A binder for this site faces a mixed chemical problem: it must satisfy the backbone of an exposed strand, cover nonpolar side chains on a helix and a loop, and accommodate the arginines and lysines around them. The target is a pyridoxamine 5'-phosphate oxidase N-terminal domain-containing protein from Candidatus Schekmanbacteria.

Target sequence: MARIAVARPSDRLKNALEKVGIKLKENLTPESVEKAISDFIVENNVLHLATSRNNIPRCTPLEYKHKGGLNLYVFSEGGAKIAFMRENPNVAVSIASPYEPKKNFFGARGLQIWGKAKIYARFKEKDEFKATVKELGIDETRFPPEINFKIIVIEPEKIKYRDTRNGYRGVTWFKD

Starting minibinder, 73 residues: GIDEIYGFNLAIMAAEPDTAYKLIAAMMDAYKDTPDKDFVEKNAEVFEAMLADKPENVIIYTDKKGEVREVRV

Predicted starting complex, target first:
Amino acid sequence: MARIAVARPSDRLKNALEKVGIKLKENLTPESVEKAISDFIVENNVLHLATSRNNIPRCTPLEYKHKGGLNLYVFSEGGAKIAFMRENPNVAVSIASPYEPKKNFFGARGLQIWGKAKIYARFKEKDEFKATVKELGIDETRFPPEINFKIIVIEPEKIKYRDTRNGYRGVTWFKD
Amino acid sequence: GIDEIYGFNLAIMAAEPDTAYKLIAAMMDAYKDTPDKDFVEKNAEVFEAMLADKPENVIIYTDKKGEVREVRV
Repeated sequence: MARIAVARPSDRLKNALEKVGIKLKENLTPESVEKAISDFIVENNVLHLATSRNNIPRCTPLEYKHKGGLNLYVFSEGGAKIAFMRENPNVAVSIASPYEPKKNFFGARGLQIWGKAKIYARFKEKDEFKATVKELGIDETRFPPEINFKIIVIEPEKIKYRDTRNGYRGVTWFKD
Repeated sequence: GIDEIYGFNLAIMAAEPDTAYKLIAAMMDAYKDTPDKDFVEKNAEVFEAMLADKPENVIIYTDKKGEVREVRV
């Protein structure tokens, strides 16, 4: 069962934020936070994926797909990141929207995600690959038949969500 | 200048509470005598409240009956 951690501000901070037009959400639930995170995922299309192997990090900007949940899906032709994730499935992800801090100091919006990566290679994890493509609503017959595409499935375990202007501050989601 | 100070926003928003406190204090000190006083004056009460804040930390979950529960930490 999912849970959230919330750092509730004192009345002083809450009132000060309201004077600059920020009203924090007061009745947060795991479900309401999941929906807000999912809506933010829908509003964006690029994530930054952090992987590591032997204490060597990689950070890769990638376009992603999603389907109504918190999982993120990335199609890849290969590369070192695939081998990294097969050896070490622990990943981090950031997604952030641009903003203008001089005009809107509290306008930063973003996710910090910790989770696991699963790799479904078209020619190896055949059943998983096909099921995932179907779930995403993608016609597999459009893929060139000779290319061993990989799906990176990012399954979040922890998400820090920042969207102060929309009422989300000090909010962390946990899978369990 | 003031442009160098604006870079603190993301660091403050991402930092752990104790680190955020130190970053806010540094930002308030750097801004206090700058030509762009409107930025400092507009947000000063928020920055001071953040420095003083002692948040109530809670865990919120939905139990097996579907009821939302809260535990203070």

All structures and binding effects here are computed, not measured. Each candidate is made from and compared with the reference, the best design so far, initially the starting minibinder. Substitutions are always in the binder.

## Candidate 1

Binder Ala26, in helix 2, has no steady target contact. What should A26Q do to binding?

It is expected to have little effect, so the reference stands. Glutamine also stays clear of the target, although binder Met13 loses contact with target Arg162.

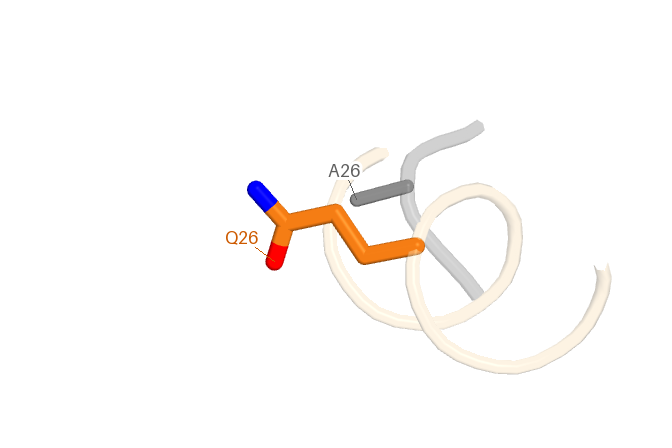
A26Q has no target residue near enough to draw; close-ups show old side chains gray, new ones orange and target residues blue. These views use one predicted model apiece and draw its polar contacts as dashes; some don't hold up in repeat predictions, and the text doesn't count them.

## Candidate 2

Binder Ala14, in helix 1, grazes target Gln112 and Arg162. Should A14Y go into affinity maturation?

It is optional: predicted binding seems unaffected, and it is left out. Tyrosine rests against both residues, so added contact alone need not help.

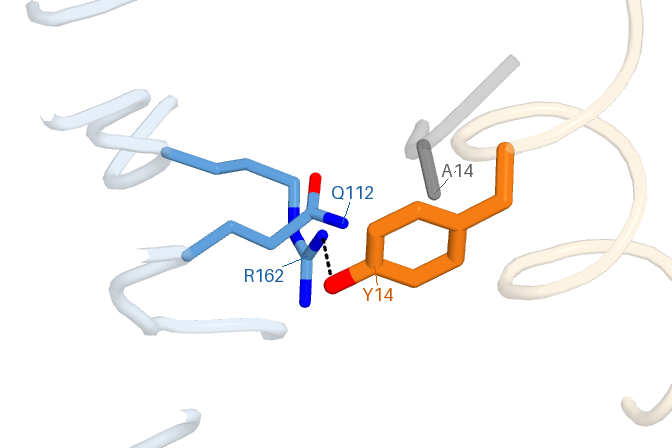
A14Y with target Gln112 and Arg162.

## Candidate 3

Binder Met27 in helix 2 brushes target Phe105, while Tyr61 in strand 1 lies against target Arg3. True or false: M27F with Y61S strengthens binding?

False; modelled binding is essentially unchanged, and neither is kept. Phe27 makes no lasting contact, and Ser61 only skims target Ala2, Arg3 and Pro30, suggesting the tyrosine ring is dispensable.

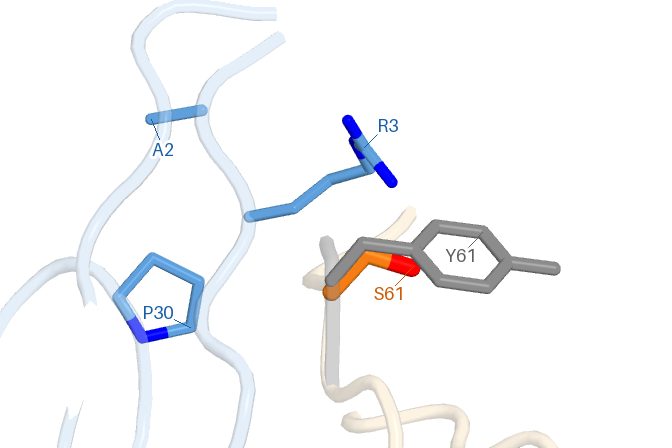
Y61S with target Ala2, Arg3 and Pro30.

## Candidate 4

Binder Ile60, in strand 1, meets target Ile4 through backbone hydrogen bonding and side-chain packing. What is the expected effect of I60Y?

It is expected to diminish binding and is dropped. Tyrosine keeps those interactions and reaches target Val6, but binder Asn9 and Met13 lose their packing against target Phe105 and Arg162. The bulky ring may disturb how the binder sits.

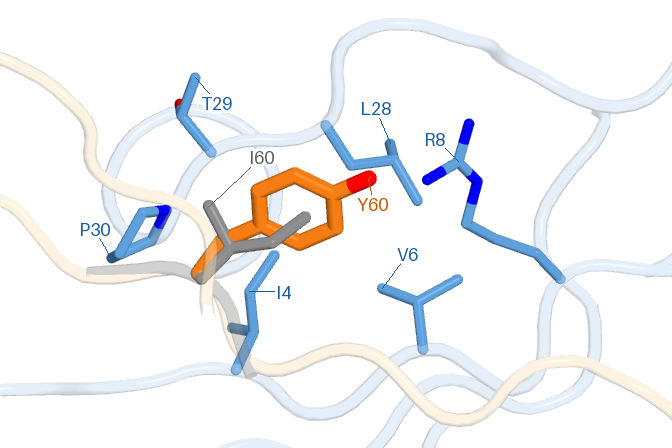
I60Y with target Ile4, Val6 and neighbours.

## Candidate 5

Should I60K, replacing the same isoleucine against target Ile4, be carried forward?

No; it severely undermines predicted binding. The complex cannot be modelled reliably, so new contacts are unknown. Together with tyrosine, lysine suggests that this position needs a compact, nonpolar side chain and tolerates charge poorly.

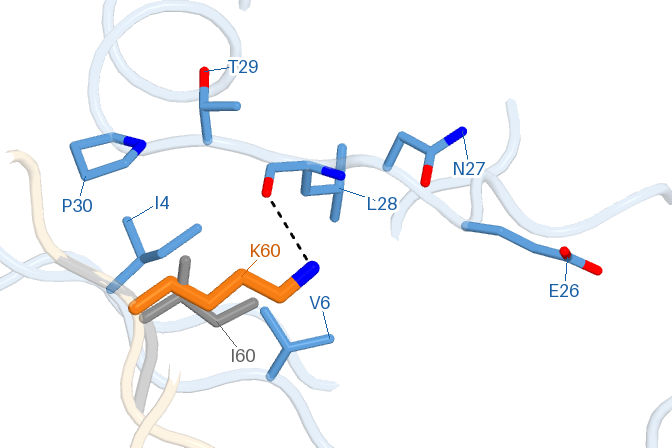
I60K with target Ile4, Val6 and Glu26 through Pro30.

## Candidate 6

Binder Asn57 in strand 1 grazes target Val6 and Ala7; Arg69 in binder strand 2 has no steady partner. True or false: N57H with R69Q tightens binding?

False; computed binding hardly moves, and the reference stays. His57 settles against target Ala7 without evident benefit, while Gln69 remains unengaged.

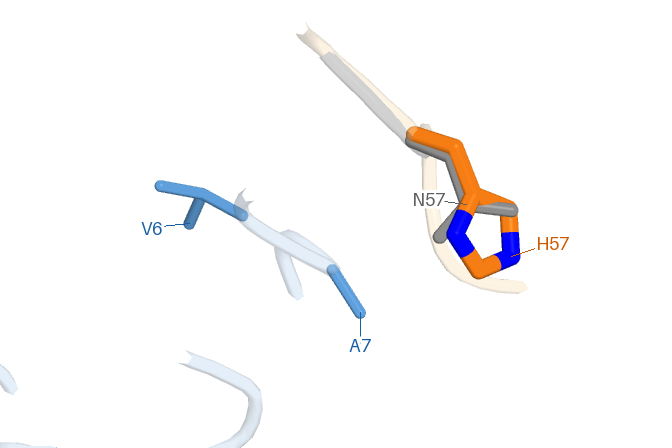
N57H with target Val6 and Ala7.

## Candidate 7

Binder Tyr31, in helix 2, makes no persistent target contact. What does Y31G do?

No clear effect on binding is predicted, and it is not adopted. Glycine also lacks contact, but the binder shifts and its Asn9 and Met13 lose their packing. Similar losses therefore probably do not fully explain I60Y.

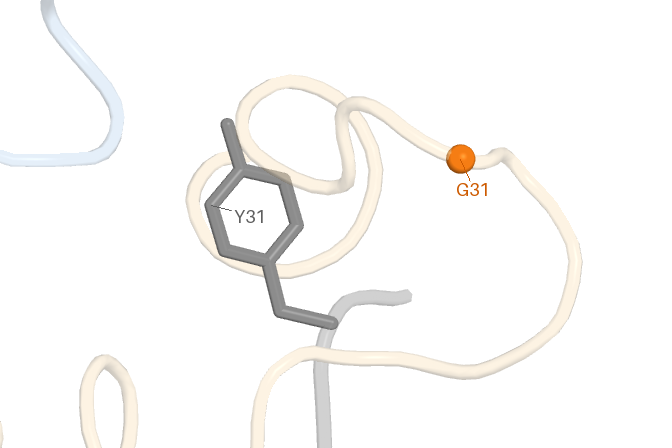
Y31G, with the old binder overlaid on the new pose and no target residue in range.

## Candidate 8

Binder Met13, in helix 1, leans on target Arg162. Is M13Q worth including?

It is optional, with predicted binding about level, and methionine stays. Glutamine only brushes target Ala108 and Arg162, implying that the original packing contributes little.

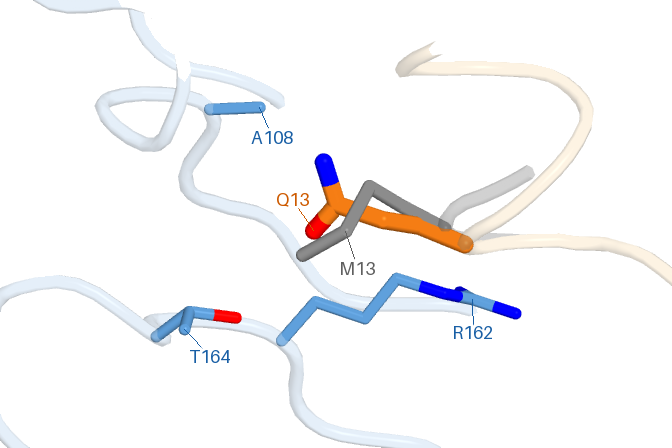
M13Q with target Ala108, Arg162 and Thr164.

## Candidate 9

Binder Thr62, in strand 1, touches target Met1 and hydrogen-bonds to Glu31. True or false: T62P improves binding?

False; the prediction is much the same, so threonine remains. Proline keeps the Met1 contact but lacks the hydrogen bond. Gains elsewhere, including a salt bridge from binder Asp36 to target Lys102, may compensate.

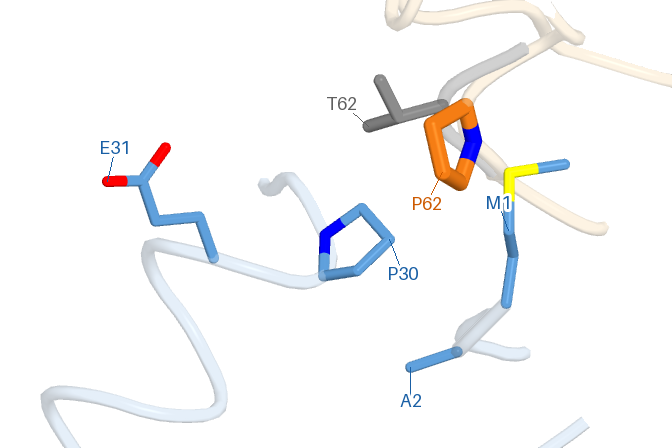
T62P with target Met1, Ala2, Pro30 and Glu31.

## Candidate 10

Binder Ala14 lightly touches target Gln112 and Arg162. What is expected of A14V?

Binding is expected to stay level, and the reference holds. Valine only grazes Arg162. With alanine, valine and tyrosine faring alike, this position appears permissive.

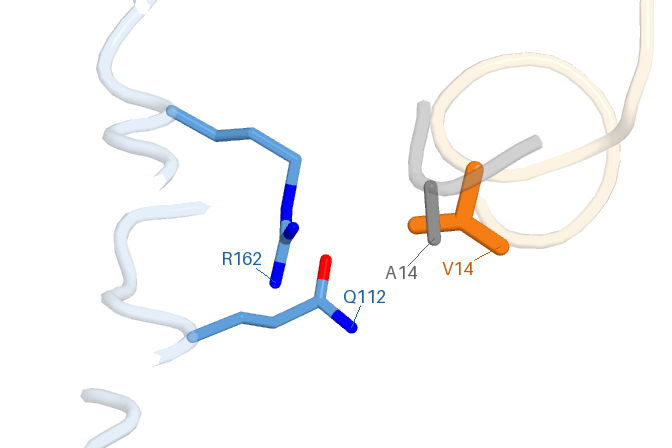
A14V with target Gln112 and Arg162.

## Candidate 11

Binder Asn9, in helix 1, hydrogen-bonds to target Tyr99 and the backbone of Phe105, and also packs against Phe105. Should N9G advance?

It is optional; modelled binding seems unaffected, and it is set aside. Glycine gives up those interactions and just reaches target Arg162. The hydrogen bonds may gain little over bonds to water.

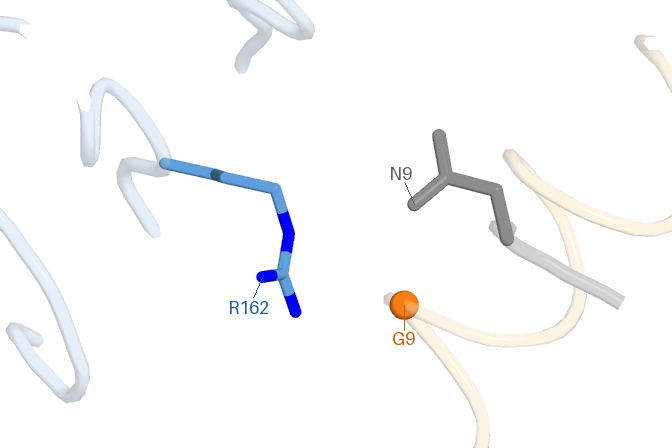
N9G with target Arg162, the old binder overlaid on the new pose.

## Candidate 12

Binder Glu48, in helix 3, makes glancing contact with target Arg12. True or false: E48L strengthens binding?

True, predicted binding improves, and this becomes the reference. Leucine still only grazes Arg12, so local contacts do not explain the gain. Elsewhere, binder Tyr6 meets target Lys103, and binder Leu10 meets target Pro101 and Lys102, while binder Met13, Phe39 and Glu45 lose packing. The helices may be settling differently.

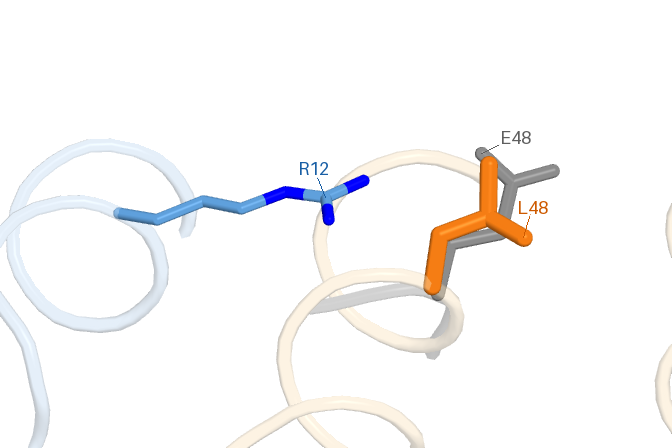
E48L with target Arg12.

## Candidate 13

Binder Tyr21, in helix 2, has no stable target partner. How should Y21R affect binding?

Essentially no effect is expected, and it is not retained. Arginine likewise stays off the interface, which probably accounts for this.

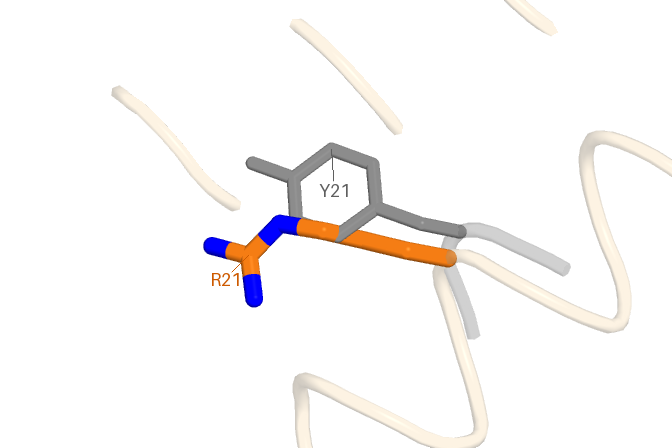
Y21R, with no target residue close enough to show.

## Candidate 14

Binder Glu45 in helix 3 now forms a salt bridge with target Arg12. Asp53, in the following loop, hydrogen-bonds to the side chain and backbone of target Ser10 and rests on Leu13. Should E45D with D53S go forward?

No; predicted binding falls sharply, and both are discarded. Asp45 only brushes target Ala16, and Ser53 scarcely reaches Ser10 and Leu13. The shorter side chains probably cannot span these polar contacts, though neither substitution can be blamed separately.

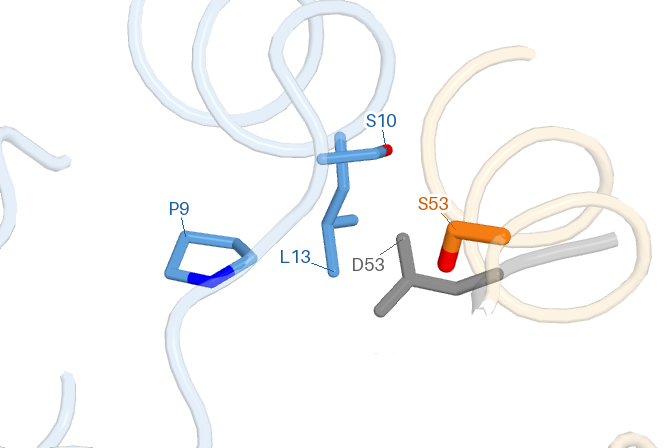
D53S with target Pro9, Ser10 and Leu13.

## Candidate 15

Binder Ala26 and Tyr31, in helix 2, both lack steady target contacts. True or false: A26Q with Y31F strengthens binding?

True, computed binding improves, and both join E48L in the reference. Neither new residue engages the target, but helix 1 rearranges its contacts. Binder Ile2 meets target Lys102 and Lys103, and binder Asp3 forms a salt bridge with Lys102, while the Tyr6 and Leu10 contacts gained with E48L disappear. An indirect effect is plausible. A26Q alone is neutral in the starting design, but Y31F is never tested alone, so credit stays with the pair.

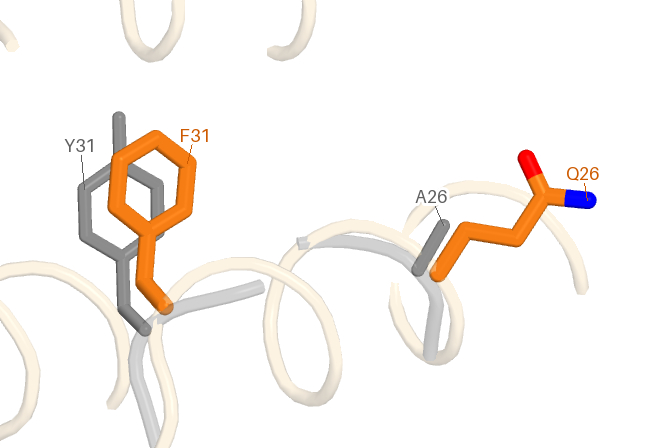
A26Q and Y31F, with no target residue near enough to draw.

## Candidate 16

In the current reference, binder Asn9 lies against target Phe105 without its earlier hydrogen bonds. What is the expected effect of N9F?

It is expected to enhance binding and is kept. Phe9 also contacts Phe105, while binder Ile2 leaves target Lys103. Since glycine matches asparagine in the starting design, the likely gain is aromatic packing that neither can supply.

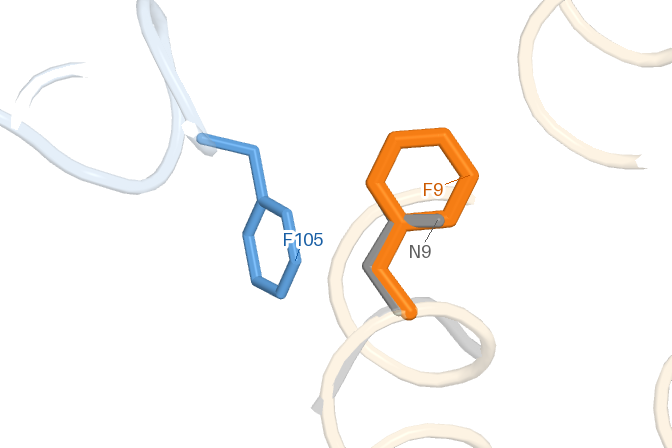
N9F with target Phe105.

## What the target asks of a binder

The best design carries N9F, A26Q, Y31F and E48L. It is predicted to bind far better than the start, with a confidently modelled interface.

Final sequence: GIDEIYGFFLAIMAAEPDTAYKLIAQMMDAFKDTPDKDFVEKNAEVFLAMLADKPENVIIYTDKKGEVREVRV

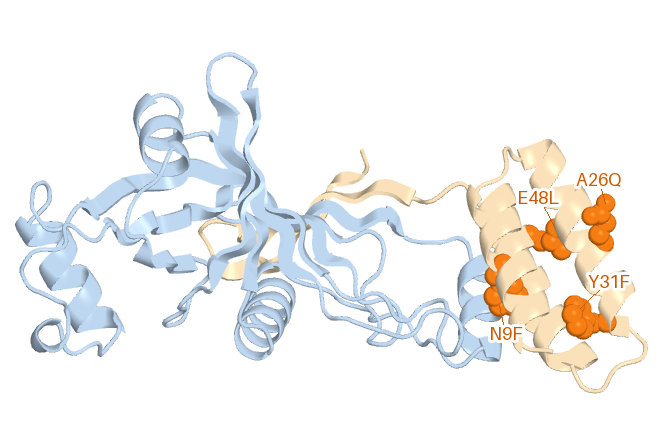
The final complex, with the target pale blue, the binder pale orange and substituted side chains as orange spheres.

The predictions favor a binder strand whose Glu56, Val58 and Ile60 pair with the backbone of target Arg8, Val6 and Ile4. In helix 3, nonpolar Val46, Phe47, Ala49 and Met50 cover the target's helix and its Phe105 and Phe106, although these binder positions are never varied. An aromatic residue at binder position 9 is favored against target Phe105.

Around this core, binder Asp3, Glu45 and Glu70 pair with target Lys102, Arg12 and Arg8, and binder Asp53 hydrogen-bonds to target Ser10. The predictions argue against tyrosine or especially lysine at position 60, and against shortening Glu45 and Asp53 together. They favor Leu48 and the Gln26 and Phe31 pair, which seem to help indirectly.